User: The target is a HEPN domain-containing protein from Archaea: MDIEECYSKGFIRKTSIDKELMKSLVKMSESKIIAINSAKIDEITISAYVSMAYDALREILEAICIGKGYKVTSHQCIGELLKTITLNFEYVEFDRMRYIRNGINYYGKEIDLEQGKELLQKILALRVKIKERELKN
The starting design is this nanobody: QVQLVEYGGGSVQAGGYLRLSCVASGSNVIIDEGGWYRQAPGKERELVASIDNSGNTYYADSVKGRFTISRDNAKNTVYLQMNSLKPEDTAVYYCAAVIGGEYFAIYWGQGTQVTVSS

The predicted pose of the binder on its target:
Amino acid sequence: MDIEECYSKGFIRKTSIDKELMKSLVKMSESKIIAINSAKIDEITISAYVSMAYDALREILEAICIGKGYKVTSHQCIGELLKTITLNFEYVEFDRMRYIRNGINYYGKEIDLEQGKELLQKILALRVKIKERELKN
Amino acid sequence: QVQLVEYGGGSVQAGGYLRLSCVASGSNVIIDEGGWYRQAPGKERELVASIDNSGNTYYADSVKGRFTISRDNAKNTVYLQMNSLKPEDTAVYYCAAVIGGEYFAIYWGQGTQVTVSS
């Protein structure tokens, strides 16, 4: 789905900047990080925590979109939009993470424990990098 | 209507330097983030450098230490100082700017050719 399709299907809409929603999204993202950092991660739980880490990243990305005046309701369209409203977005990396998370959540795919830990750390690192770059005071 | 125009492209010998400028024109133009992309023949366009409205910069690894991005908000201009140029830097360089108004959008220049001879 390209950016034109995202607009035509209503997945991206212009909106007023909602600073309280931005703050709430960042807080929800931080809560997930706290949960992940307290977790016992093993073969049984790795997929759930990868999905949670992805959601924590997505919440940061959604907050960025809102801060620039956009409401986005599709995970794929978040990536397409960020390509068009910021010069520095890690689109390829994010799109791969979204693809893997969709396999987990919608197709019941499992992830190897060591591969899952590696992906988890990549998601967490990307979240910190983007948050500091786009949402700092 | 917003327009971006690149200046300063051309041909130079390896080890030389060029300074590119990108001038944004239009009513009430405020550059949120400015940057430079490049595209060599047969390759995908890549982000070379960017600078935001707080002065934070990004550089591709291939240009770190050789290129410097800067901006002059009074002139609505973004600069790319390119030092120690290599033949691998040969490309069409495109200015890009995120400009805010009712909503944010990226605008693109037409591109300027940079050719570095060995």
How does it sit?

Model: Numbering each chain sequentially, binder E33, Y37, S50, V98 and I106 gather around target L87. Binder D32 forms a salt bridge with target K68, and CDR3 reaches target K14 and Y70. All structures and outcomes here are computed, with no binder made or tested. Each design is compared with the parent, the best so far.

User: Binder Y103 packs against target K14 and Y70, while F104 touches target K68 and hydrogen-bonds through its backbone to Y70. How does Y103Q+F104W stack up?

Model: Behind the starting design in predicted binding. No reliable pose emerges, and neither substitution can be blamed individually.

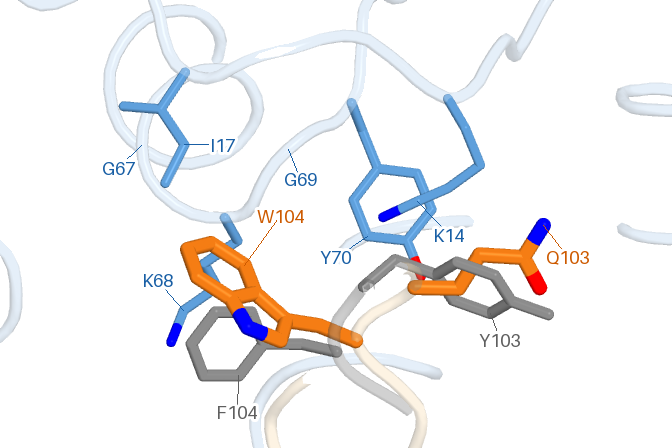
Y103Q+F104W on the parent's pose near target K14, K68 and Y70, with old side chains gray, new ones orange and target residues blue. In every panel, a dashed line is a polar contact in that particular model; some don't hold up in repeat predictions, and the text doesn't count them.

User: Is the binder improved by Y103L alone, replacing that ring against target K14 and Y70?

Model: It appears not; predicted binding worsens. The placement is uncertain, so contacts offer no explanation.

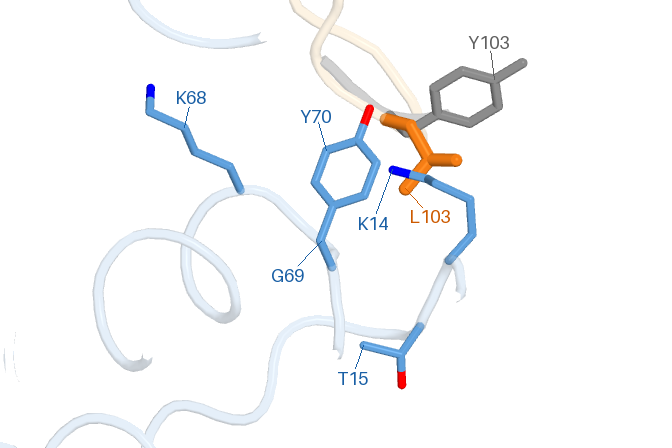
Y103L on the parent's pose, near target K14 and Y70.

User: Binder A96 grazes target L87. Describe the affinity change from A96G+Y103S, which also replaces that tyrosine.

Model: Predicted affinity falls. Again there is no dependable pose, and the starting design remains the parent.

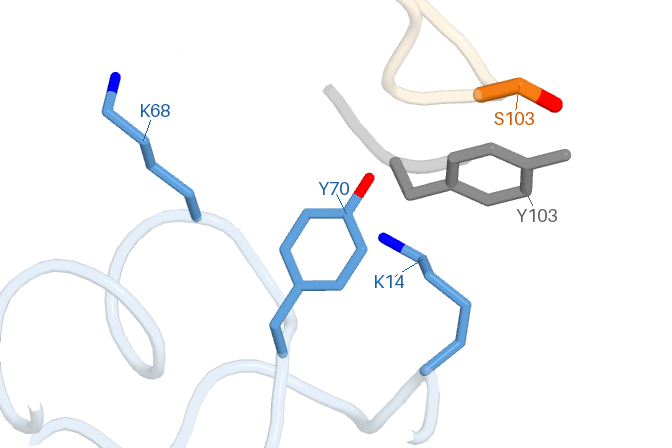
Y103S on the parent's pose, near target K14, K68 and Y70.

User: Binder D52 just brushes target R133, and Y103 still lies against target K14 and Y70. Is the effect of D52N+Y103R positive, negative or null?

Model: Strongly positive in the prediction, making this the parent. N52 hydrogen-bonds to the target's E134 backbone, while R103 forms a salt bridge with target E4 and packs on Y7. Binder E33 also pairs with target K68, though I106 loses its backbone bond to target T84. Removing a negative charge near E134 and adding a positive one near E4 could both help.

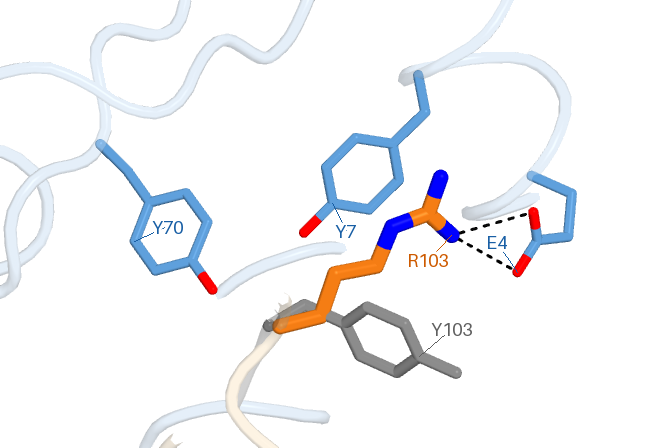
Y103R near target E4, Y7 and Y70, with the old binder laid onto the new pose.

User: Binder E33 pairs with target K68 and both packs and hydrogen-bonds at L87, but lies near the like-charged E134. How would binding shift with E33V?

Model: It would probably not shift, so the parent stays. Valine keeps only the L87 packing, and binder N52 loses its bond to target E134. Relief from repulsion may offset the losses.

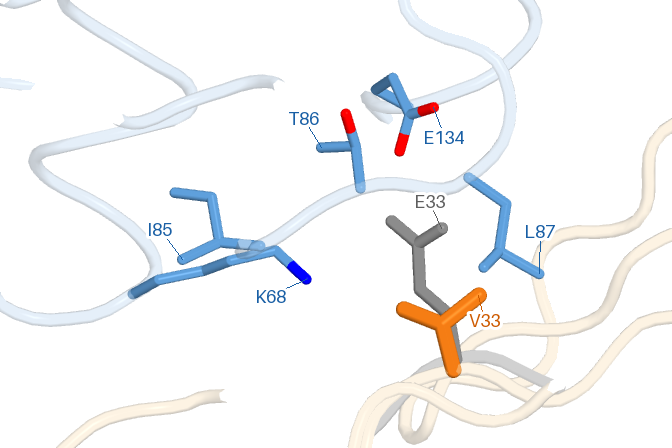
E33V beside target K68, L87 and E134.

User: Binder N56 rests against target K136. Is N56Y predicted to bind more strongly?

Model: No, the prediction is weaker binding. Tyrosine packs on target E132 and R133, but binder N52 loses its E134 bond and Y58 leaves target R133. The ring may crowd its neighbors.

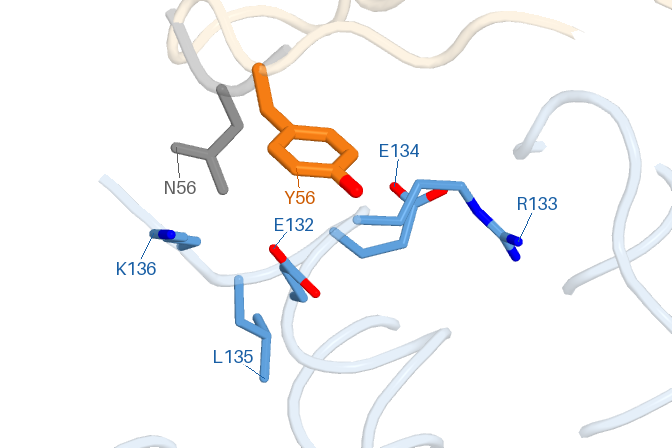
N56Y beside target E132, R133 and K136.

User: How does N56K, at that same contact with target K136, compare with the parent?

Model: It trails in predicted binding. Lysine hydrogen-bonds to the target's E132 backbone, but the N52 bond disappears again. A longer side chain may fit poorly here.

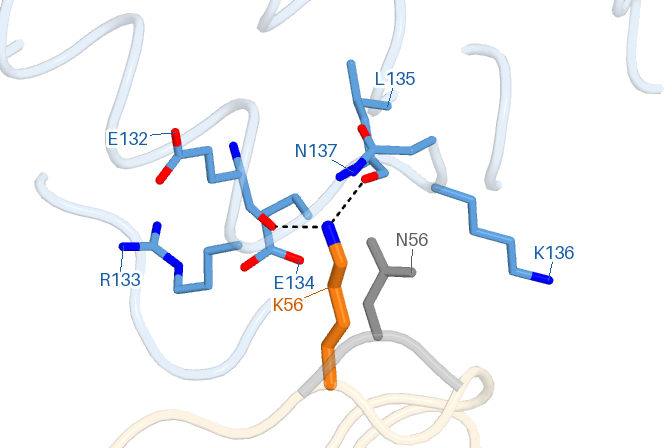
N56K beside target E132, E134 and K136.

User: Binder G100, in CDR3, makes no lasting target contact. Does G100A improve the binder?

Model: It appears so: predicted binding strengthens, and this becomes the parent. Alanine makes no lasting contact either, though binder Y58 now reaches target K129. Contacts explain little; replacing glycine may stiffen the loop.

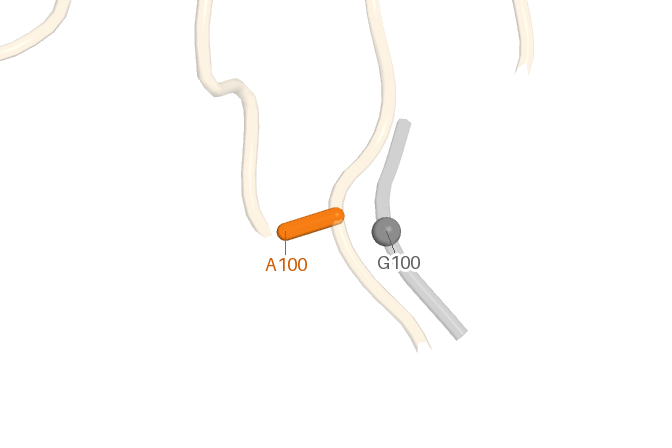
G100A, with no target residue close enough to draw.

User: Binder F104 now packs among target K14, K68, Y70 and I85. What does F104N do to affinity?

Model: Predicted affinity falls sharply. Asparagine retains the backbone bond to Y70 but packs only on I85. A small polar group probably cannot cover the ring and side-chain carbons that phenylalanine buries.

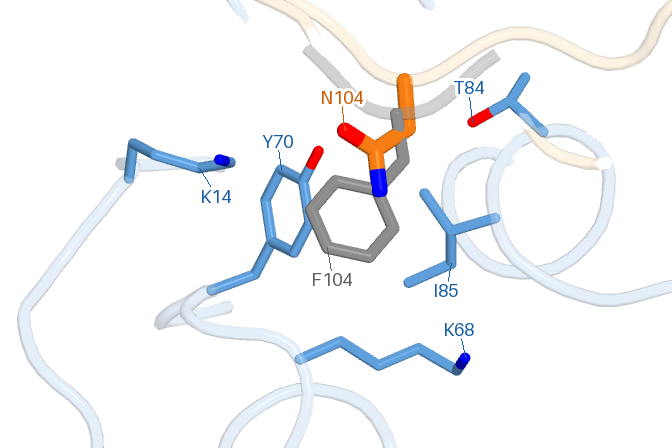
F104N among target K14, K68, Y70 and I85.

User: Binder N52 bonds to the target's E134 backbone, and R103 meets target E4 and Y7. What sign does the effect of N52D+R103Y take?

Model: Negative, with a large predicted loss and no trustworthy pose. This reversal supports the pair's value but cannot divide the credit.

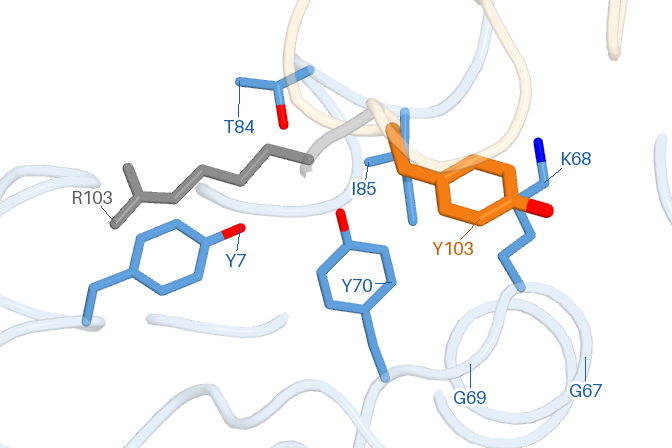
R103Y on the parent's pose, near target Y7, K68 and Y70.

User: Binder G34 skims target L87, and N56 now hydrogen-bonds to the target's backbone at E132 and L135. How would binding respond to G34S+N56W?

Model: It is predicted to weaken. Serine still only skims L87. Tryptophan keeps the E132 bond and packs on target E132, R133 and K136, but the L135 bond goes, as does N52's bond to E134. Bulk at 56 is a plausible cause, though S34 may contribute.

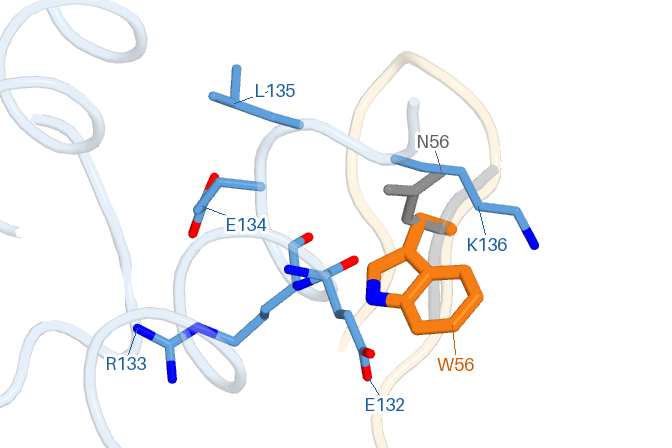
N56W beside target E132, L135 and K136.

User: Binder S54 touches target K136. Is S54Y expected to bind more strongly?

Model: Yes, modelled binding is stronger, and this becomes the parent. Tyrosine packs on target L135 and K136, although binder Y58 leaves target K129. The ring probably buries nonpolar surface beyond serine's reach.

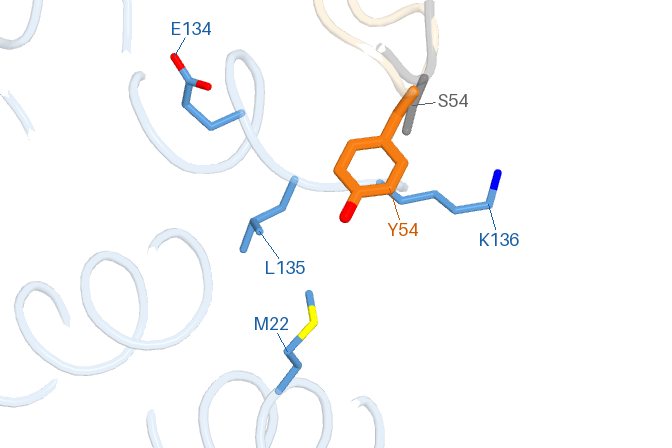
S54Y beside target M22, L135 and K136.

User: Binder F104 still sits among target K14, K68, Y70 and I85. Where does F104N stand against this parent?

Model: Behind it in predicted binding. Asparagine keeps contact with Y70 and I85, and binder G101 gains a backbone bond to target K14. But its own packing on K14 and K68 is gone, again suggesting that the ring matters.

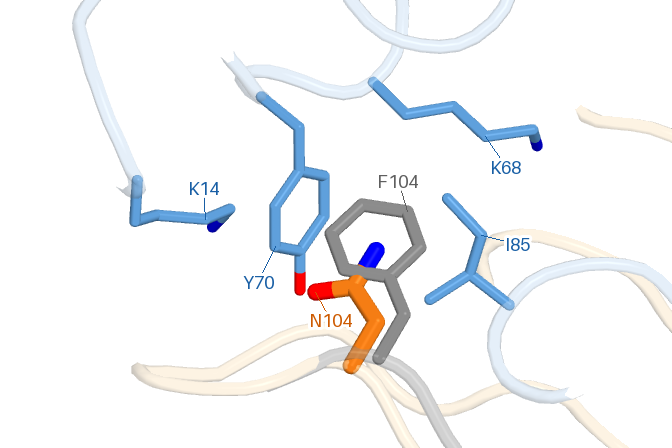
F104N beside target K14, K68, Y70 and I85.

User: Binder Y54 covers target L135 and K136, while E102 hardly reaches target K14 and Y70. Is Y54S+E102G an improvement?

Model: Apparently not; computed binding worsens. S54 has no stable contact, G102 remains marginal, and binder N52 loses a bond to the target's R133 backbone. Losing the tyrosine likely costs, given the S54Y result, though glycine may also loosen CDR3.

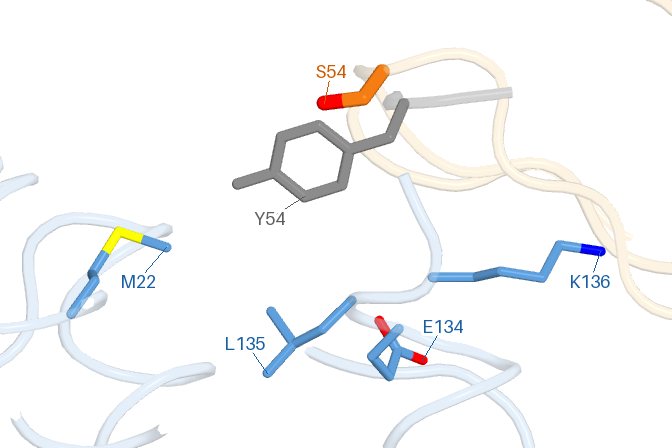
Y54S near target M22, L135 and K136.

User: Binder G35 lies at the edge of contact with target L87. Describe the affinity change with G35E.

Model: Predicted affinity drops steeply, with no reliable pose. Glutamate may be too large and charged to sit beside that leucine.

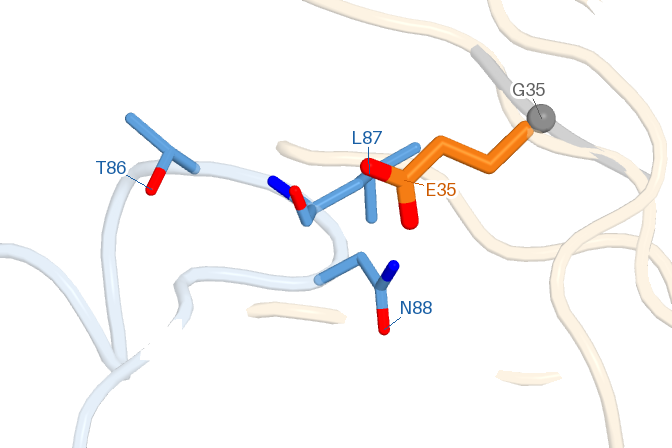
G35E on the parent's pose, near target T86, L87 and N88.

User: Binder I106 packs against target T84 and L87. Is I106E positive, negative or null for affinity?

Model: Strongly negative in the prediction. The pose is uncertain, but putting a charge into a hydrophobic contact is a likely reason.

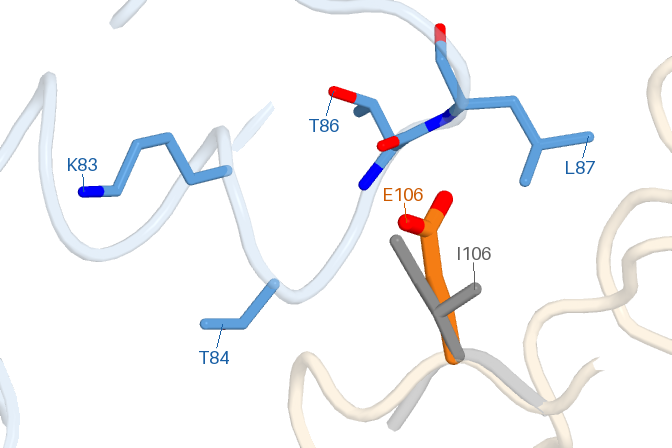
I106E on the parent's pose, near target K83, T84 and L87.

User: Which design is best overall?

Model: The one carrying D52N+S54Y+G100A+Y103R, with a confidently modelled interface and far stronger predicted binding than the start: QVQLVEYGGGSVQAGGYLRLSCVASGSNVIIDEGGWYRQAPGKERELVASINNYGNTYYADSVKGRFTISRDNAKNTVYLQMNSLKPEDTAVYYCAAVIAGERFAIYWGQGTQVTVSS

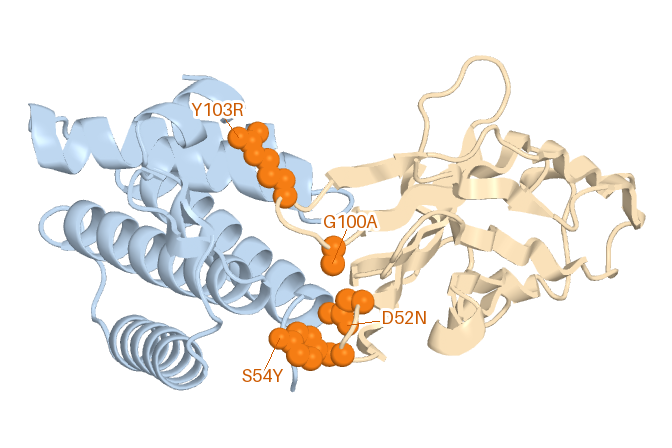
The final complex, target pale blue and binder pale orange, with side chains changed from the start as orange spheres.

User: What does this target want from a binder?

Model: The predictions favor nonpolar packing around target L87, supplied by binder V98 and I106, and an aromatic residue at binder 104 among target K14, K68, Y70 and I85. Along target E132 to K136, they favor compact hydrogen-bonding asparagines at binder 52 and 56, with tyrosine at 54. Arginine at binder 103 complements target E4, though its benefit is seen only together with N52. Alanine is preferred over glycine at binder 100, and 33 tolerates valine.

They disfavor glutamate at binder 35 or 106, asparagine at 104, and long or bulky residues at 56.